Student: What is the target, and where does the binder sit?

Tutor: It is a peptidase A2 domain-containing protein from Pseudobacteroides cellulosolvens. The binder, a nanobody, lies along an exposed strand, with further contacts near both ends of the target's chain. All structures and binding effects here are predictions from computer models, not measurements.

Student: Here are the sequences, each numbered sequentially rather than by an antibody scheme.

Target: MINISSKDGLIYVDATLMHGDRSITIKNALVDTGSSATVISRDIAHSLGMRPEPTDIINSVQGIGGSESVVEKKIDAISLDDVAATNFDIQVGAMNYGIDLDAIIGLDLLTACKVVMNLEAYTLTALKE

Starting nanobody: QVQLVESGGRLVQTGGSLRLSCAASGDTSSIDIMGWFRQAPGKEREFVAAISWSDGSTYYADSVAGRFTISRDNAKNTVALQMNSLKPEDTAIYYCAAGPIKDYVVRFDYWGQGTQVTVSS

Predicted complex (target, then binder):
Amino acid sequence: MINISSKDGLIYVDATLMHGDRSITIKNALVDTGSSATVISRDIAHSLGMRPEPTDIINSVQGIGGSESVVEKKIDAISLDDVAATNFDIQVGAMNYGIDLDAIIGLDLLTACKVVMNLEAYTLTALKE
Amino acid sequence: QVQLVESGGRLVQTGGSLRLSCAASGDTSSIDIMGWFRQAPGKEREFVAAISWSDGSTYYADSVAGRFTISRDNAKNTVALQMNSLKPEDTAIYYCAAGPIKDYVVRFDYWGQGTQVTVSS
């Protein structure tokens, strides 16, 4: 079971990112069902050893506040407590949203992990098959 | 369907070492990964280490990297966690966890009851 929290009308979760031999836990990643993609900051990507490559794919991520240009990277794993997506296409962006934010958890990760969001209990639950 | 039993938790002094073990039994055909989580009083459960059953790849939380080593014995369906250079911050209940990998998603569906590790100053 994955605990989420509420702050100033927004919901957050802790996420652990793993790439190569590096690992970082992002406290209070924003859960945003209005985002088509999961996005991390450039600083977080750099900490994981992700570097710009000439073959990088540039995407546009749509949200309520408009679109953002992002660079696609394949991360070894991103986990939400008892569920993790591996070899996951994550987006790297500037994260200029007017709040301090290191990551957005988008619909791509939420649907890949088959989570149910319970806003009464403030939990995400990955469904067993 | 799957039972996980941890052993080896005890009181140790700062700087000491400890080896935890976890044995899996039952219908282990659904296990593709095994690992360890821990929970200190008043804190959220956190990932510690995991090992893939198929290729032996290992994964570590940053807080334990270089100090802890996860290993496996496929013939006995066991994993071990060698914990070196222990700190008071490592004090927690350590849970063995296991589950499938499907469509690049790892789910830790099976959990042990936990074993207490206490690191005294």

What holds them together?

Tutor: In the nanobody's CDR3 loop, Tyr104, Val106 and Phe108 make backbone hydrogen bonds to the target's Thr86, Ala84 and Asp82, respectively. Framework Arg45 forms a salt bridge with target Asp81. Mutations are always in the nanobody, and each trial is compared with the parent, the best design so far.

Student: The first trial combines Y59R, Y104F and V106I. Besides the backbone bonds at 104 and 106, Tyr59 touches target Met18 and Tyr104 touches Asn87. What happens?

Tutor: Predicted affinity decreases. The nanobody adopts a different pose, with Arg59 pairing with target Glu53, and Phe104 and Ile106 near Pro52. No single mutation can be blamed.

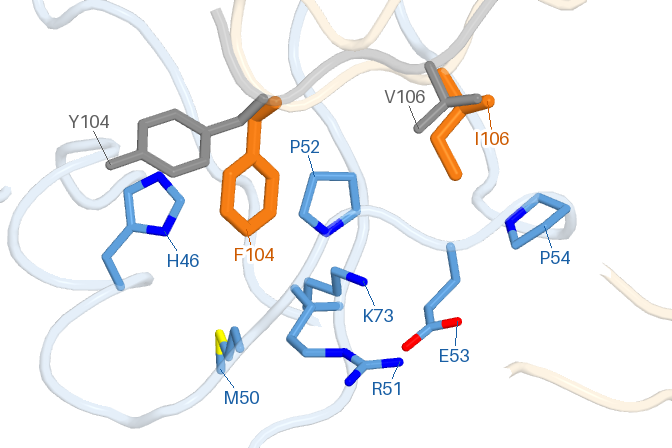
Y104F and V106I near target Arg51, Pro52 and Glu53, with the parent laid onto the new pose, old side chains gray, new ones orange and target residues blue. Here and below, any dashes link polar atoms that lie close in one sampled model; some don't hold up in repeat predictions, and the text doesn't count them.

Student: What about D109F? Asp109 rests against target Lys128.

Tutor: It is predicted to be very harmful. No reliable pose emerges; perhaps the rigid ring is hard to accommodate here.

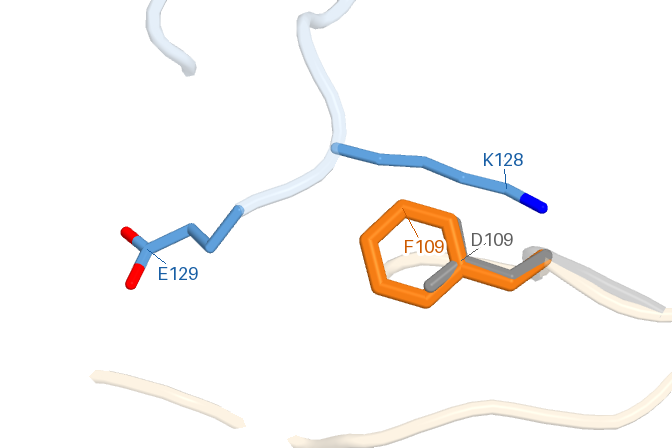
D109F laid onto the parent's pose, near target Lys128 and Glu129.

Student: And F108Y? Phe108 packs against target Asp82 as well as bonding to its backbone.

Tutor: Predicted affinity decreases sharply, and the model cannot place the nanobody with confidence. Only a hydroxyl is added, suggesting that the ring occupies a snug, nonpolar space.

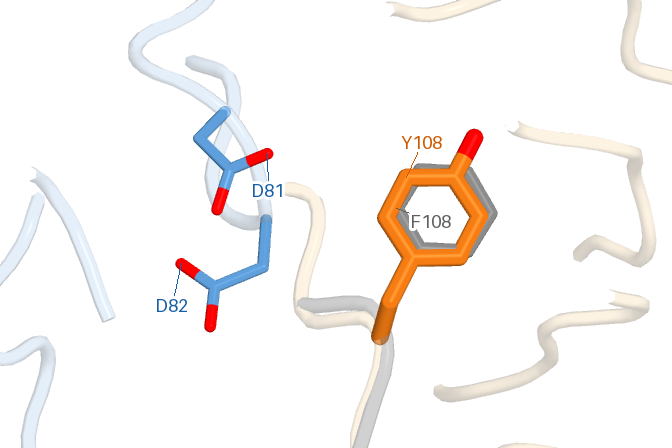
F108Y laid onto the parent's pose, near target Asp81 and Asp82.

Student: Next is Y104N, replacing the tyrosine that bonds to target Thr86 and touches Asn87.

Tutor: This is expected to be a stronger binder and becomes the parent. The backbone bonds remain, while the Asn87 contact and Tyr59's contact with target Met18 disappear. Those changes don't explain the gain.

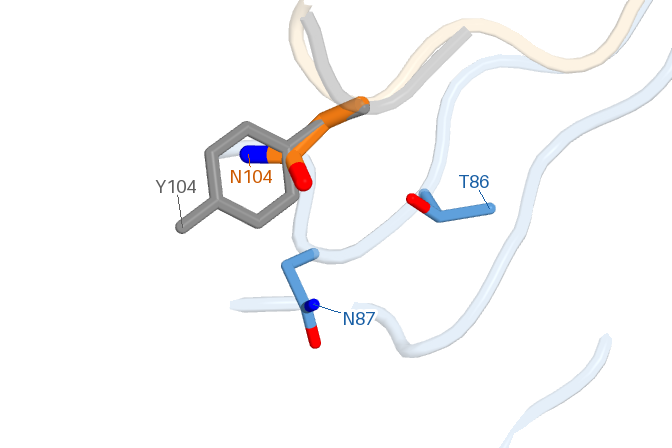
Y104N beside target Thr86 and Asn87.

Student: How do V106I and D109L fare together? Val106 bonds to target Ala84, and Asp109 touches Lys128.

Tutor: The pair is predicted to be harmless, but the parent stays. Ile106 adds packing on target Ala84 and Thr86, and Leu109 still touches Lys128. Position 109 apparently need not be acidic.

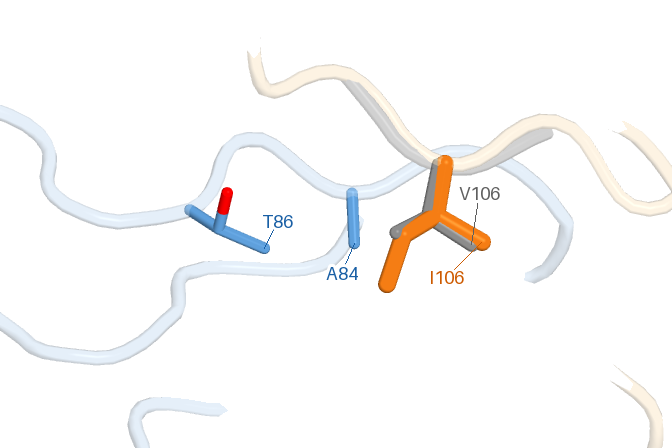
V106I beside target Ala84 and Thr86.

Student: Now Y59M, K102W and D109S. Tyr59 only grazes target Met18, Lys102 forms a salt bridge with Glu129, and Asp109 touches Lys128.

Tutor: Predicted affinity decreases. Met59 settles against target Met18, but Trp102 touches Glu129 without a charge pair, and Ser109 has no lasting contact. Either loss could contribute.

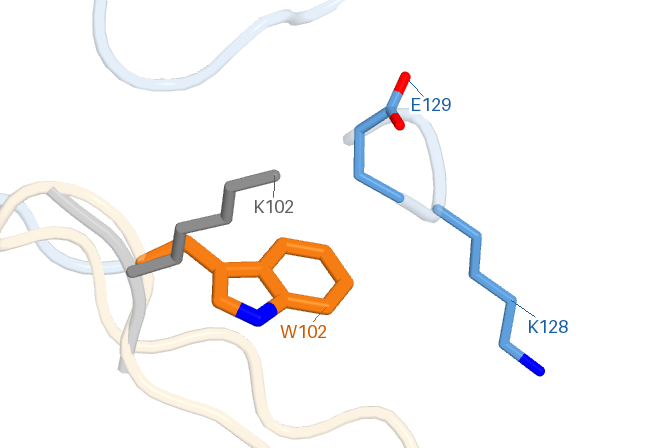
K102W near target Lys128 and Glu129.

Student: What does I33V do? Ile33, in CDR1, has no consistent target contact.

Tutor: Predicted affinity is essentially unchanged, so the parent stays. Val33 is also clear of the target, probably why trimming it matters little.

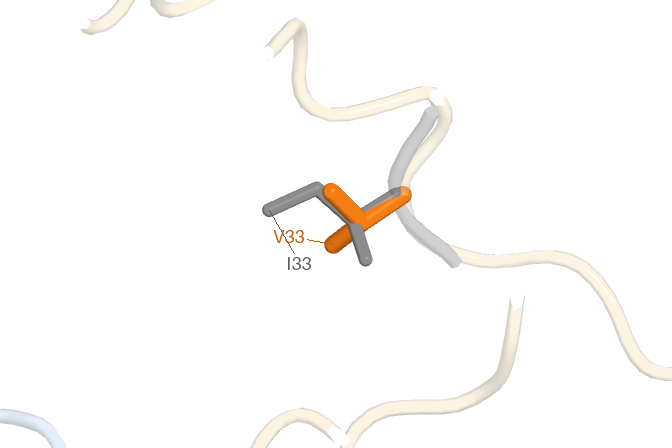
I33V, with no target residue close enough to draw.

Student: And V106I alone, at the backbone bond to target Ala84?

Tutor: It is predicted to be harmless and is not kept. The bond persists and Ile106 reaches target Thr86, but the extra methyl seems to add little.

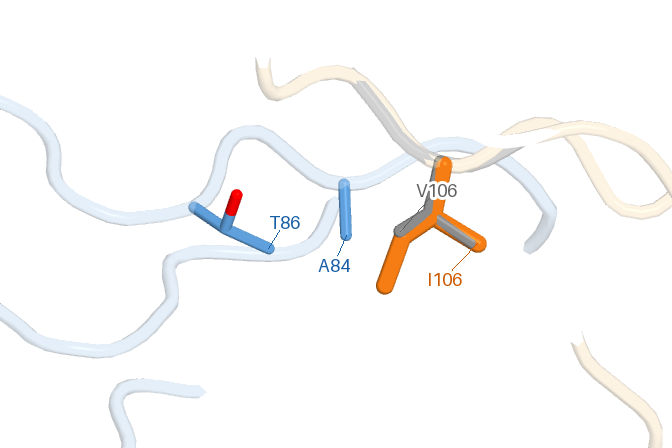
V106I next to target Ala84 and Thr86.

Student: Consider N104Y with R107H. Asn104 bonds to target Thr86, while Arg107 lies against Lys128 and pairs with Glu129.

Tutor: This is expected to be a much weaker binder. Tyr104 keeps the backbone bonds, but His107 loses the salt bridge and merely brushes target Asp82, Val83 and Leu127. Undoing Y104N probably costs something, and losing arginine's reach and charge may cost more.

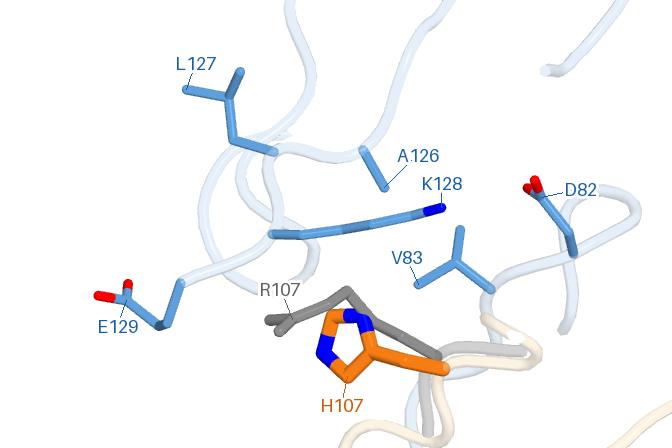
R107H among target Asp82, Val83, Leu127, Lys128 and Glu129.

Student: What about I101Y, V105I and V106I? Ile101 has no stable contact, Val105 skims target residues including Ala85 and Ala112, and Val106 bonds to Ala84.

Tutor: Predicted affinity increases, and all three enter the parent. Tyr101 hydrogen-bonds to target Thr86, as does Asn104's side chain now. Ile105 packs against Ala85 and Ala112, and Ile106 against Ala84 and Thr86, though Lys102 loses its salt bridge. Since V106I alone was neutral, the gain probably involves 101, 105 or both.

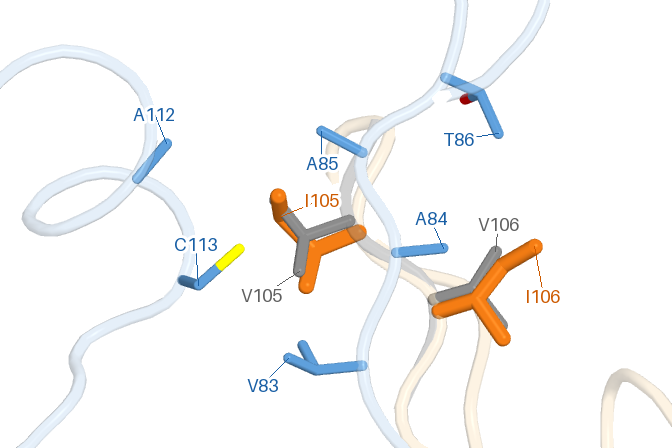
V105I and V106I near target Ala84, Ala85, Thr86 and Ala112.

Student: Then F108I, replacing the ring against target Asp82?

Tutor: Predicted affinity decreases steeply. Ile108 retains the Asp82 contacts, but framework Phe37 and Arg45 both lose hold of target Asp81. The phenyl ring may organize this junction of loop and framework.

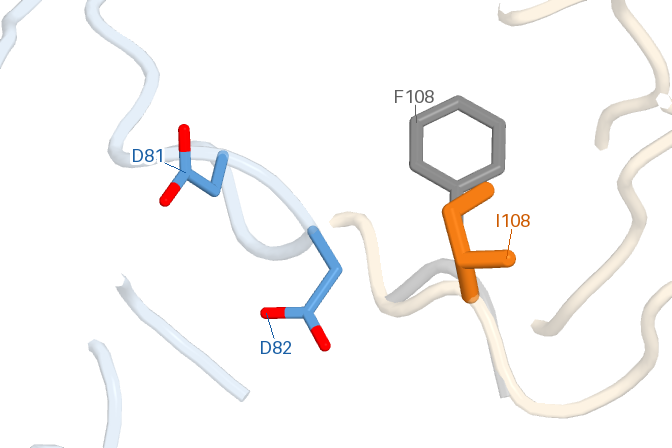
F108I beside target Asp81 and Asp82.

Student: Next come N104L, I106T and R107E. Asn104 bonds to target Thr86, Ile106 to Ala84, and Arg107 to the backbone of Cys113 and Leu127.

Tutor: The set is predicted to be very harmful, leaving no trustworthy pose. Leucine cannot make side-chain hydrogen bonds, threonine is less hydrophobic, and glutamate cannot donate to backbone carbonyls. Any of these might matter.

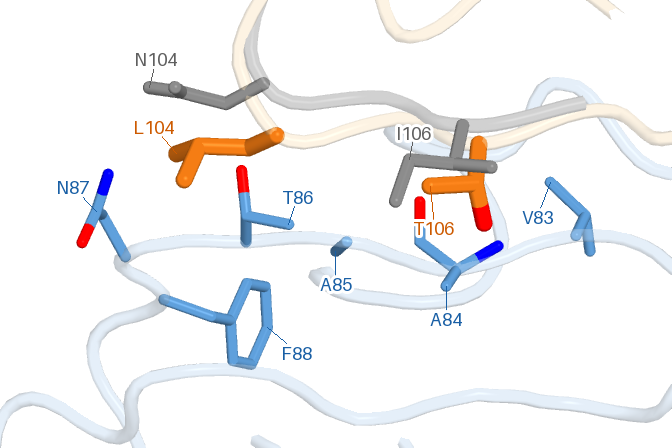
N104L and I106T laid onto the parent's pose, along target Val83 to Phe88.

Student: How about W53M with Y101W? Trp53 has no regular target contact, while Tyr101 packs against and bonds to target Thr86.

Tutor: This is expected to be a stronger binder, and both are carried forward. Met53 stays off the target, and Trp101 keeps both Thr86 interactions. The larger ring may fit better, but the contacts don't reveal which mutation helps.

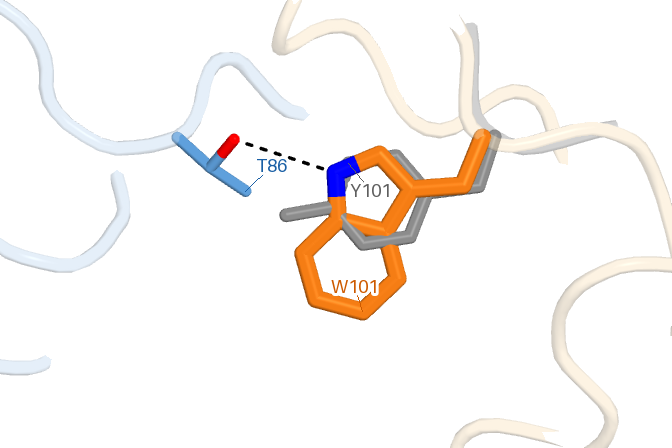
Y101W beside target Thr86.

Student: And I105F? Ile105 sits against target Ala85 and Ala112.

Tutor: It is predicted to be strongly harmful. Phe105 leaves Ala85 and touches Val83, Ala112 and Cys113. The ring is probably too large to sit where isoleucine does.

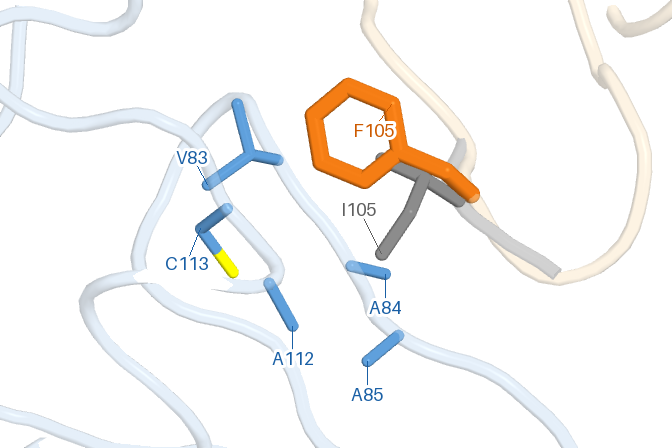
I105F among target Val83, Ala85, Ala112 and Cys113.

Student: What about N104Y alone? Asn104 now engages target Thr86 through both backbone and side chain.

Tutor: Predicted affinity decreases. Tyr104 keeps the backbone bonds and touches target Asn87, but loses the side-chain bond and packing with Thr86. A short amide seems to suit that hydroxyl-bearing neighbor better.

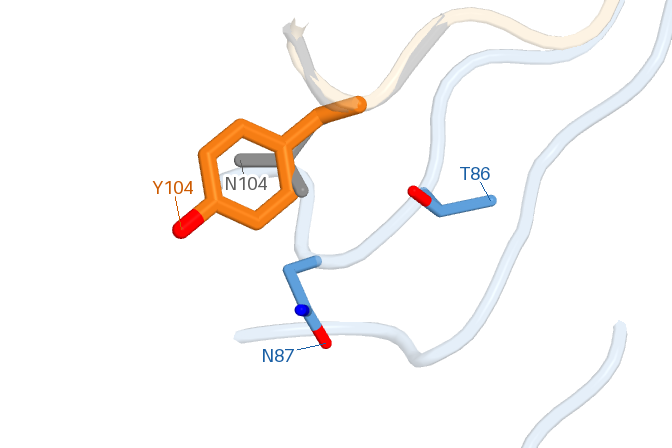
N104Y beside target Thr86 and Asn87.

Student: And I105P, again at the contact with target Ala85 and Ala112?

Tutor: This is expected to be a far weaker binder, with no dependable pose. Proline likely distorts the paired strand and fills the space poorly.

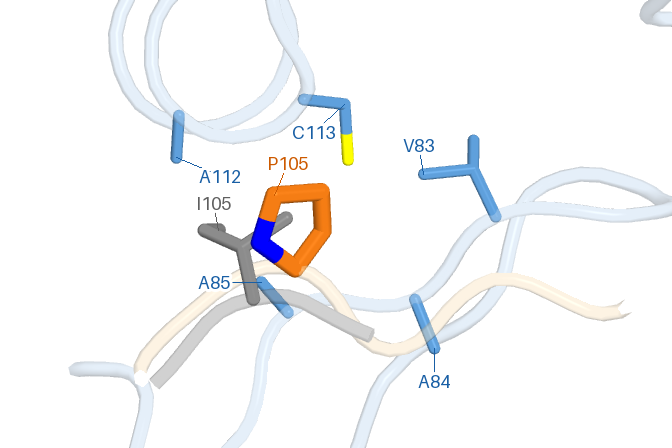
I105P laid onto the parent's pose, near target Ala85 and Ala112.

Student: Now N104D and R107F. Asn104 bonds to target Thr86; Arg107 bonds to the backbone of Ala126 and Leu127 and touches Lys128.

Tutor: Predicted affinity decreases greatly. Asp104 keeps only the backbone bonds. Phe107 packs against target Val83, Ala126 and Lys128 without arginine's hydrogen bonds. The lost bonds at both positions plausibly outweigh a new salt bridge between Asp109 and target Lys128.

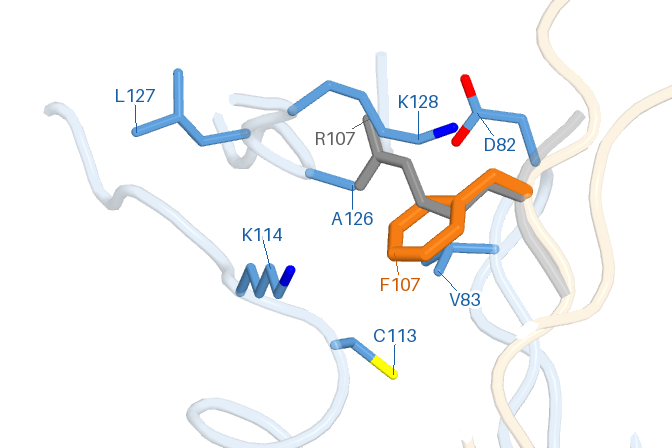
R107F among target Val83, Ala126, Leu127 and Lys128.

Student: What do N104P and D109I do to the contacts with target Thr86 and Lys128, respectively?

Tutor: Together they are predicted to be severely harmful. Ile109 still touches Lys128 and Pro104 retains backbone bonding, but the side-chain bonds to Thr86 from both 104 and Trp101 vanish. Proline is the likelier cause, though it is not isolated.

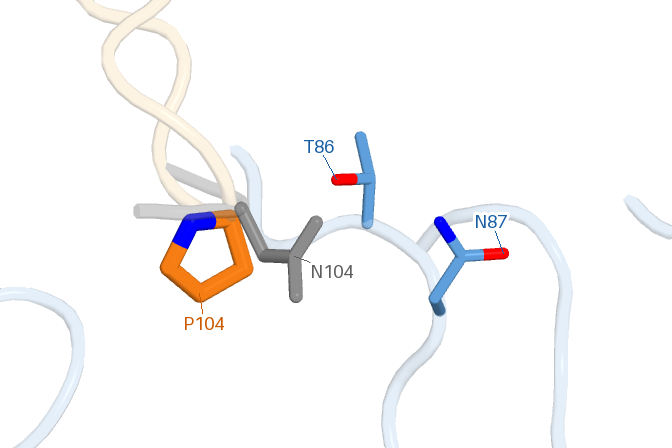
N104P beside target Thr86 and Asn87.

Student: Which design is best overall?

Tutor: The one carrying W53M, I101W, Y104N, V105I and V106I. It has a confidently modelled interface and is expected to be a much stronger binder than the starting nanobody.

Final nanobody: QVQLVESGGRLVQTGGSLRLSCAASGDTSSIDIMGWFRQAPGKEREFVAAISMSDGSTYYADSVAGRFTISRDNAKNTVALQMNSLKPEDTAIYYCAAGPWKDNIIRFDYWGQGTQVTVSS

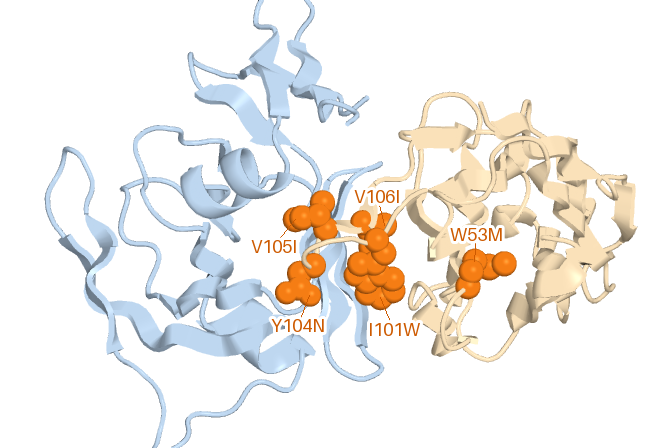
The final complex, with the target pale blue, the nanobody pale orange and side chains that differ from the start as orange spheres.

Student: So what does this target want from a binder?

Tutor: The predictions favor a CDR3 whose backbone, at 104, 106 and 108, pairs with target Thr86, Ala84 and Asp82. Around Thr86, they favor asparagine at 104 and a hydrogen-bonding aromatic at 101. Position 105 suits a branched aliphatic side chain against target Ala85 and Ala112, and 106 accepts valine or isoleucine. They favor keeping Arg107, which reaches the target's backbone near its C-terminus, and Phe108, which appears to support Arg45's salt bridge with target Asp81.

They disfavor tyrosine at 104, phenylalanine or proline at 105, tyrosine or isoleucine at 108, and phenylalanine at 109. Replacing Arg107 or putting proline at 104 also looks risky, although those changes appear only in combinations.